The site on this phosphohydrolase poses a problem of mixed chemistry. Small helical residues lie among aromatic rings, exposed loop backbone and charged side chains, so a binder has to cover nonpolar surface while compensating the polar groups it takes out of water. The binder here is a helical minibinder of 87 residues.

Target sequence: MSPLNDPREALRRALQYDAGDPKRIQHLIMVYAFAEMIADGEHLPDAQRRVLLTAAALHDIGIHNAQLHYGSSAGKYQELEGPPVVCQLLADWPKDFVEEVCDLVARHHTYTGVDRLTLRILIEADFLVNAYEEGLSEEAVQAGREKLFTTATGKRLLQMLYAV

Starting binder sequence: MKKSEREIRVEENRKAEKEAKKKAAEIVEKEGVNLEDEEEKKLFKKYFADYFIEDVMKNGYEKFWEDVIKEAEEIVKEIKEYKKEKQ

Backbone model:
Amino acid sequence: MSPLNDPREALRRALQYDAGDPKRIQHLIMVYAFAEMIADGEHLPDAQRRVLLTAAALHDIGIHNAQLHYGSSAGKYQELEGPPVVCQLLADWPKDFVEEVCDLVARHHTYTGVDRLTLRILIEADFLVNAYEEGLSEEAVQAGREKLFTTATGKRLLQMLYAV
Amino acid sequence: MKKSEREIRVEENRKAEKEAKKKAAEIVEKEGVNLEDEEEKKLFKKYFADYFIEDVMKNGYEKFWEDVIKEAEEIVKEIKEYKKEKQ
Repeated sequence: MSPLNDPREALRRALQYDAGDPKRIQHLIMVYAFAEMIADGEHLPDAQRRVLLTAAALHDIGIHNAQLHYGSSAGKYQELEGPPVVCQLLADWPKDFVEEVCDLVARHHTYTGVDRLTLRILIEADFLVNAYEEGLSEEAVQAGREKLFTTATGKRLLQMLYAV
Repeated sequence: MKKSEREIRVEENRKAEKEAKKKAAEIVEKEGVNLEDEEEKKLFKKYFADYFIEDVMKNGYEKFWEDVIKEAEEIVKEIKEYKKEKQ
């Protein structure tokens, strides 16, 4: 397999980019692991799996620039700043592949109009981690389940983690 | 053993969520939403949960609390629009 389309290579580059920020590094590793579990449980075809896991590794890559340029790391600024960094980090990767990854990164905090399984899985994986980090109440986790989750695997992981 | 920092944060968030929902309910009733009507009550609960989760996941808990009045106003618009489309 080519290392240029290997999601683990994207993860290594993301860790290097976020060097010195252990909270961010741990967050992206956990999101990547959950995205992998959901993708495998849903039998995602290999091509989409590679796009999804690459996007999972890079989904928060815009946080530092959002904070730098806008004084805020709110989701809309992350979605604006993420794709340029993805393109920079994956400059030697196939352009069509990078465009698919950028689209997922640009939309990972956009919860309406979700029309593809890769984006759904990314949103579910990100929620599994963020629900813990933000300290969501049981009622809030249930609301997230109803609004954000459609995959059987993602729902099973949510129930296992939060017993809702 | 004593409660973890996370358990304390969850309890604080639960309280803040309940207070925000109560405040939002008061606002929507003043704007003409009838929460004694079962359909409007279900719509309020659905739209509040949707806005709450979207705002918290996108912007964090502190921003959510600041937005509760704006979110209540949006919920009023959603309920009125839903009722128009059902006619």

All structures and all changes in binding come from computation, not from measurement. Each design makes one or more mutations in the template, meaning the best binder so far, and is compared with it.

## Design 1: position 53

The mutation is I to V at position 53, in the binder's second helix, where isoleucine rests against target A140, A143, G144, K147 and L148. Following this mutation, the complex shows improved predicted binding, and the design becomes the template.

V53 keeps target A140, A143 and G144, gives up K147 and L148, and reaches F127. The shorter branched side chain may seat the helix more comfortably against these small alanine and glycine residues.

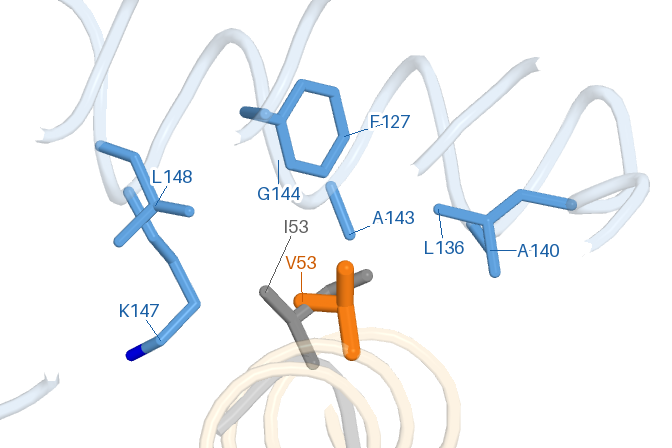
I to V at position 53, with the old side chain gray, the new one orange, and target residues, including F127, A140, A143 and G144, blue. The close-ups each come from a single predicted structure, whose polar contacts are dashed; a bond that most other predictions lack is treated as absent in the text.

## Design 2: positions 6, 17 and 50

The mutations are R to E at position 6, E to K at position 17 and D to F at position 50. In the first helix, R6 hydrogen-bonds to the backbone of target Y132, and E17 to target S137; in the second, D50 touches target K147. Under these mutations, predicted binding is far worse, and the template stays.

The binder cannot be placed reliably. The two charge reversals may disrupt the first helix's hydrogen bonds, but no single mutation can be blamed.

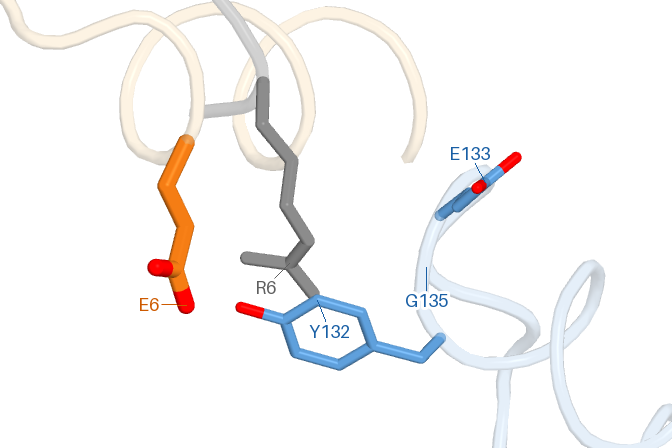
R to E at position 6, overlaid on the template's pose beside target Y132, E133 and G135.

## Design 3: position 50

The mutation is D to N at position 50, where aspartate touches target K147 and lies near the like charge of target E146. It is likely neutral for predicted binding and is not kept.

N50 still touches target K147, and binder K58 gains a salt bridge to target E79. Removing the charge may relieve repulsion from the glutamate while sacrificing attraction to the lysine.

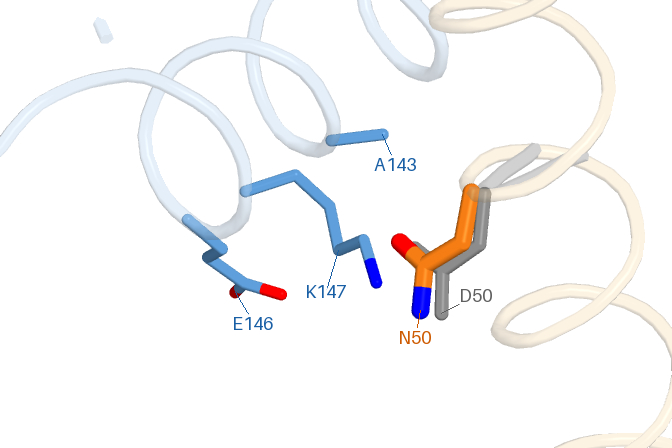
D to N at position 50, with target A143, E146 and K147.

## Design 4: position 52

F to V at position 52 replaces a second-helix ring that lies against target A140. This mutation is expected to weaken the complex greatly, so F52 stays.

No dependable bound structure emerges. Valine is much smaller and less suited to helices, so it may leave a gap or unsettle the binding helix.

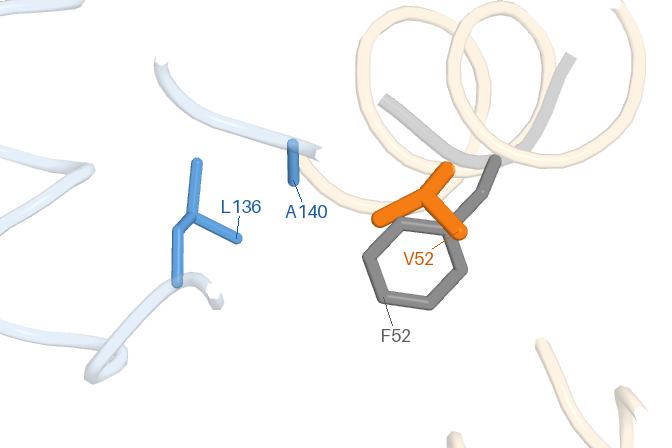
F to V at position 52, with target L136 and A140.

## Design 5: position 53

The mutation is V to L at position 53, where valine contacts target F127, A140, A143 and G144. Following it, the modelled complex shows impaired binding, and valine is retained.

L53 holds only target F127 and A143. Binder E54, M57 and K58 also lose contacts with target Y111, N130 and H109, respectively. Since valine outperforms both leucine and isoleucine, space here is probably limited.

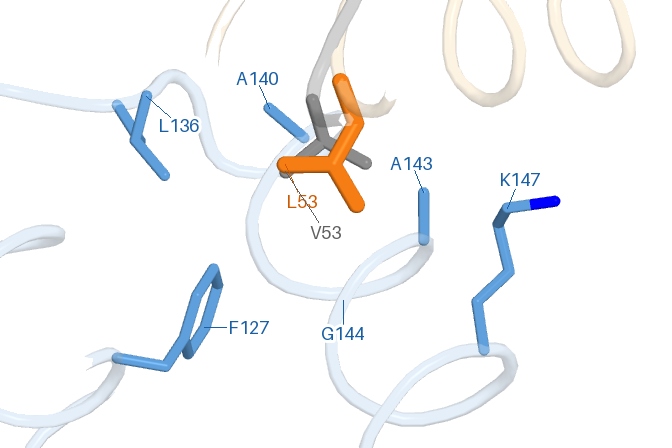
V to L at position 53, among target F127, A140, A143 and G144.

## Design 6: position 50

D to E at position 50 lengthens the acidic side chain that touches target K147 near E146. Under this mutation, computed binding is better, and E50 joins V53 in the template.

E50 keeps the contact with target K147 but no longer sits close to E146. The extra methylene plausibly moves the charge away from repulsion without discarding it, as asparagine does. Glutamate also favors helices more than either shorter residue.

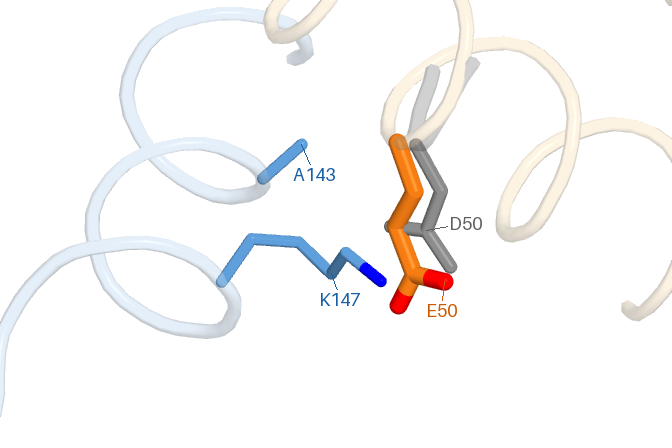
D to E at position 50, with target A143 and K147.

## Design 7: position 9

The mutation is R to Y at position 9, in the first helix. In the template this arginine lies near the like charge of target K23, although in the starting binder it pairs with target E134. The mutation is predicted to be highly detrimental to binding and is dropped.

The model finds no trustworthy placement. Losing a positive charge near target E134 may matter, and a rigid ring may add a steric cost.

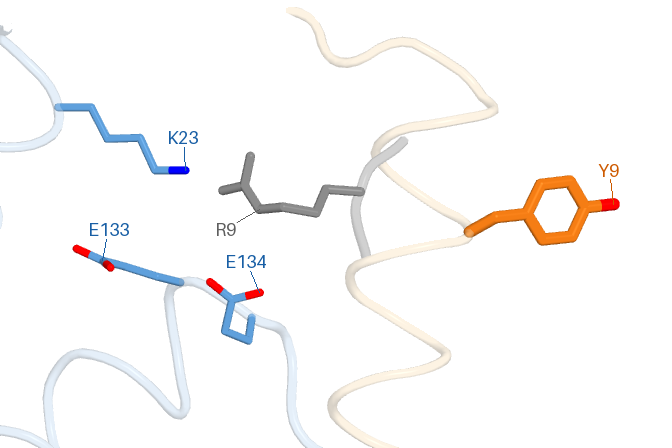
R to Y at position 9, overlaid on the template's pose near target K23, E133 and E134.

## Design 8: position 14

R to Y at position 14 replaces a first-helix arginine that hydrogen-bonds to the backbone of target G135 and L136 and leans on S137. The mutation is expected to weaken the complex, and the template stands.

Y14 makes no lasting contact with the target. Tyrosine probably cannot reproduce the way arginine presents several hydrogen-bond donors to a loop.

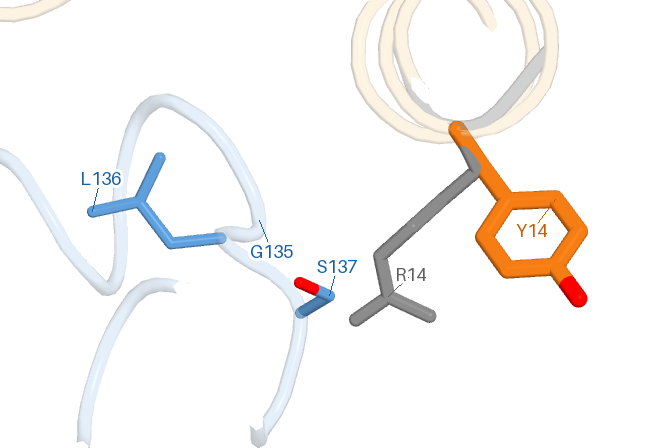
R to Y at position 14, with target G135, L136 and S137.

## Design 9: positions 6, 58 and 61

The mutations are R to Y at position 6, K to H at position 58 and Y to T at position 61. R6 engages target Y132, second-helix K58 bonds to the backbone of target G75 and H109, and loop residue Y61 covers target E134 and L136. Following these mutations, predicted binding is impaired, and none is kept.

Y6 and H58 preserve their predecessors' hydrogen bonds, whereas T61 only grazes target E134 and V53 loses target A143 and G144. Reduced packing may explain the result, though the mutations are not separated.

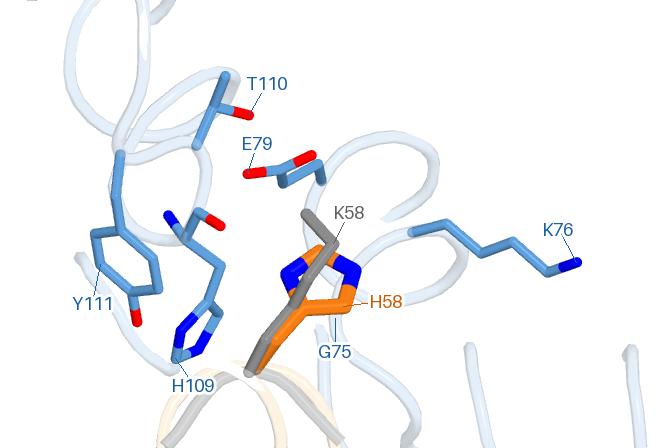
K to H at position 58, with target residues including G75, H109 and Y111.

## Design 10: position 14

R to K at position 14 exchanges one positive side chain for another where the binder bonds to the backbone of target G135 and L136. Under this mutation, modelled binding is worse, so R14 remains.

K14 merely brushes target G135. Charge alone seems insufficient: arginine's broad guanidinium group can span neighboring carbonyls more readily than lysine's single amine.

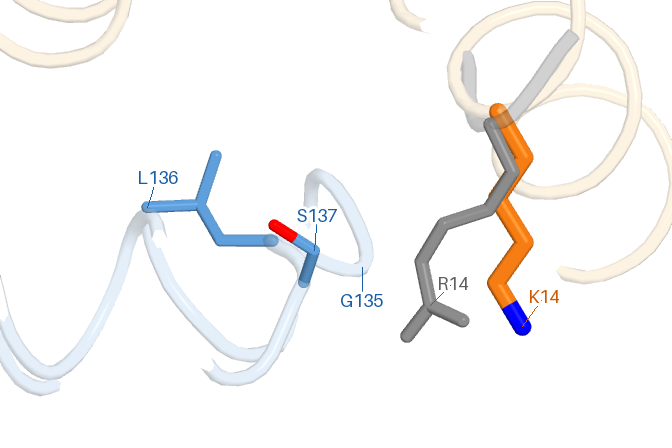
R to K at position 14, beside target G135, L136 and S137.

## Design 11: position 9

R to S at position 9 puts a small, neutral side chain in place of the arginine near target K23. Relative to the template, it is likely detrimental to predicted binding and is set aside.

S9 has no persistent target contact. As with tyrosine, removing the like charge brings no net benefit, suggesting that arginine's attraction to nearby acidic residues outweighs the repulsion.

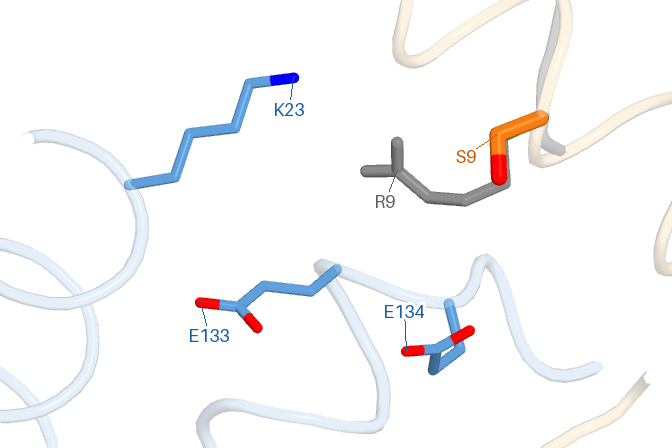
R to S at position 9, with target K23, E133 and E134.

## Design 12: positions 17, 53 and 58

The mutations are E to F at position 17, V to L at position 53 and K to R at position 58. E17 bonds to target S137, V53 sits on the patch around target A140, and K58 bonds to target G75 and H109. Together they are expected to weaken the complex severely, and the template is unchanged.

There is no reliable structure to inspect. L53 is already unfavorable alone, and F17 cannot make a side-chain hydrogen bond, but each mutation's share is unknown.

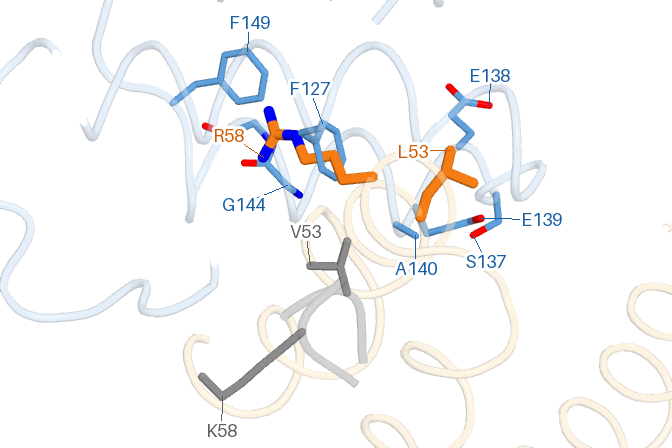
V to L at position 53 and K to R at position 58, overlaid on the template's pose with target residues including F127, A140 and G144.

## Design 13: position 14

R to E at position 14 reverses the charge of the residue that holds the backbone of target G135 and L136. Following this mutation, the complex shows poorer computed binding, and arginine is kept.

E14 has no stable partner on the target, consistent with a carboxylate being unable to donate hydrogen bonds to carbonyls. Tyrosine, lysine and glutamate all lose the same bonds, which points to arginine's particular geometry.

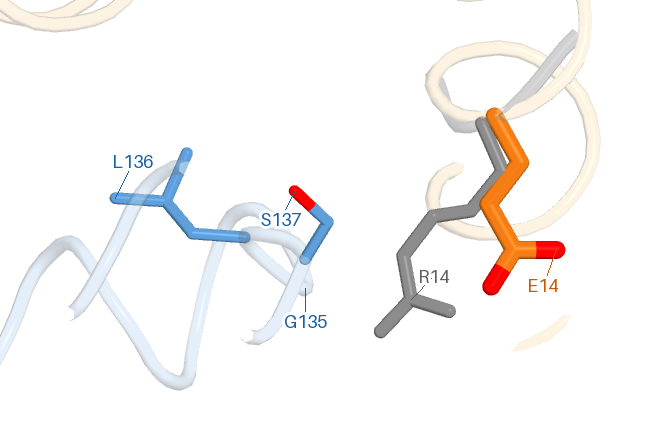
R to E at position 14, near target G135, L136 and S137.

## Design 14: positions 26, 50 and 65

The mutations are E to K at position 26, E to P at position 50 and W to F at position 65. E50 touches target K147, while E26 in the first helix and W65 in the third have no regular target contact. Under these mutations, predicted binding is far worse, and all are discarded.

The binder's placement is uncertain. Proline within the second helix is a plausible cause because it interrupts backbone hydrogen bonding, although shrinking W65 could also disturb the fold.

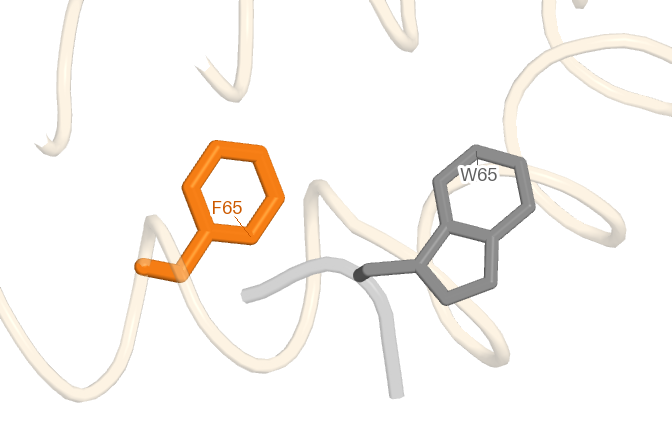
W to F at position 65, overlaid on the template's pose, with no target residue near enough to draw.

## Design 15: positions 26, 58 and 64

The mutations are E to K at position 26, K to A at position 58 and F to L at position 64. K58 bonds to the backbone of target G75 and H109; E26 and third-helix F64 make no sustained target contact. The combination is predicted to be highly beneficial for binding, and all three enter the template.

A58 keeps the backbone-to-backbone bond with target G75, loses the bond to H109 and settles against Y111. Binder E54 gains target K147 and M57 gains target L136, while Y61 loses target E134. A small, helix-favoring alanine may allow a closer fit. However, K26 and L64, though still off the interface, could act through the fold, so the credit belongs to the set.

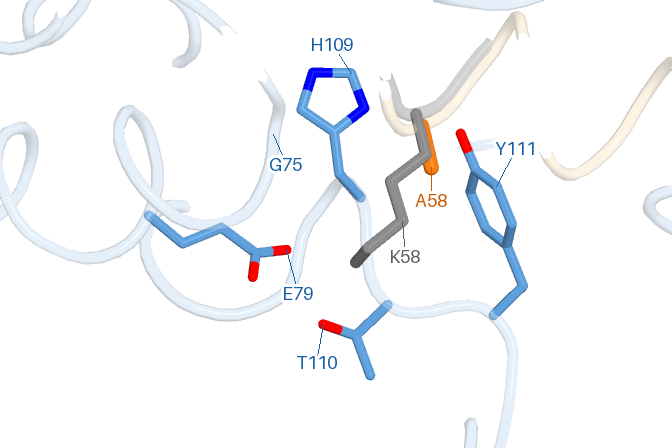
K to A at position 58, with target residues including G75, H109 and Y111.

## Design 16: position 17

E to D at position 17 shortens the side chain that hydrogen-bonds to target S137. The mutation is expected to weaken the complex greatly and is not adopted.

D17 makes no consistent target contact. Binder R14 also loses its bond to target L136, F52 its contact with target A140, and M57 its backbone bond to target Y111. Because the charge is unchanged, reach is the likely issue, with effects spreading across both helices.

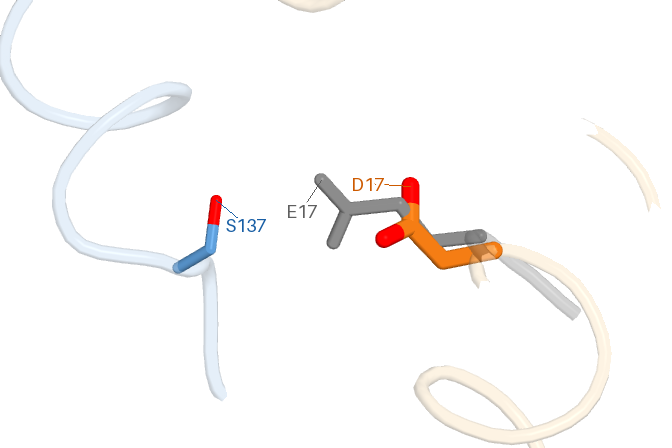
E to D at position 17, with target S137.

## Design 17: position 54

The mutation is E to W at position 54, in the second helix, where glutamate lies against target Y111 and K147. Following it, the complex shows impaired predicted binding, and E54 stays.

W54 touches target Y111 and T112 but not K147, and binder A58 loses its contact with target Y111. The bulky ring may disturb packing around that tyrosine while removing a useful charge near the lysine.

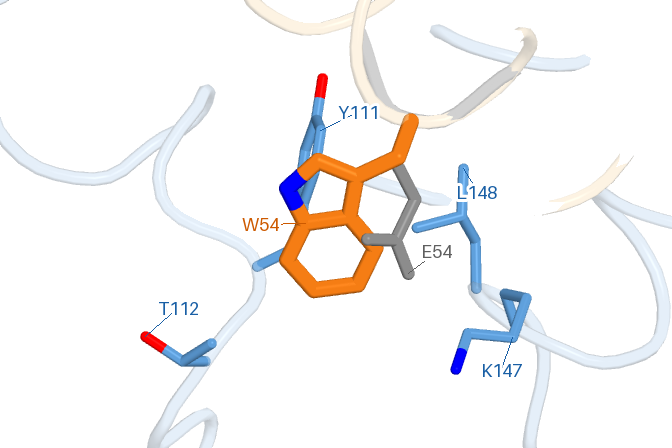
E to W at position 54, with target Y111, T112, K147 and L148.

## Design 18: position 9

The mutation is R to K at position 9, where the current template's arginine forms a salt bridge with target E134. Under this mutation, modelled binding is essentially unaffected, and the template keeps R9.

K9 forms the same salt bridge. Taken with the tyrosine and serine results, this suggests that a long, positive side chain is what counts here.

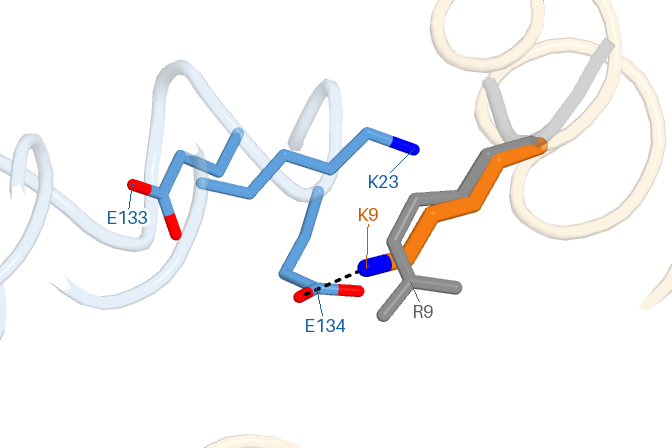
R to K at position 9, with target K23, E133 and E134.

## The best design and what the target favors

Design 15 is the best overall, with predicted binding far better than the starting binder's and a confidently modelled interface. It carries E to K at position 26, D to E at position 50, I to V at position 53, K to A at position 58 and F to L at position 64.

Final binder sequence: MKKSEREIRVEENRKAEKEAKKKAAKIVEKEGVNLEDEEEKKLFKKYFAEYFVEDVMANGYEKLWEDVIKEAEEIVKEIKEYKKEKQ

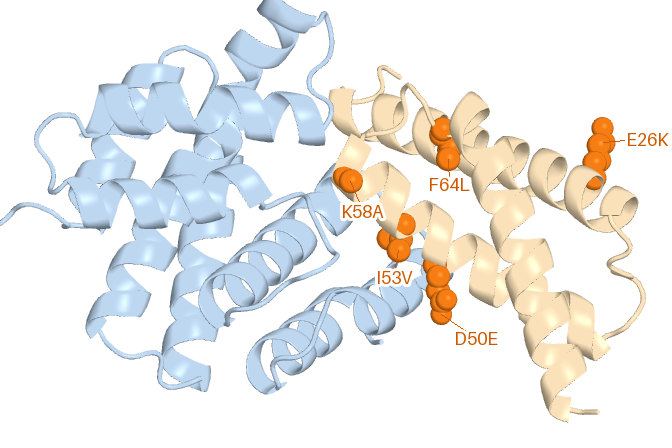
The whole final complex, with the target pale blue, the binder pale orange and the side chains that differ from the start as orange spheres.

On the binder's first helix, the predictions favor long polar side chains that follow the target from Y132 to S137. Position 14 prefers arginine for its backbone hydrogen bonds, position 17 prefers glutamate for its reach to target S137, and position 9 accepts arginine or lysine opposite target E134. Binder R6 and N13 add further bonds to the target backbone, though neither is tested alone.

On the second helix, the predictions favor a close nonpolar fit flanked by acids: phenylalanine at 52, a compact valine at 53 against target F127, A140, A143 and G144, and glutamates at 50 and 54 beside target K147. Binder M57, never varied, packs against target Y111, F127, N130 and L136. Alanine suffices at 58 in the best combination, where the bond to target G75 uses only backbone.

The predictions argue against enlarging positions 53 or 54, shrinking 17 or 52, replacing R14 and removing the positive charge at 9. Proline within the second helix is probably also best avoided.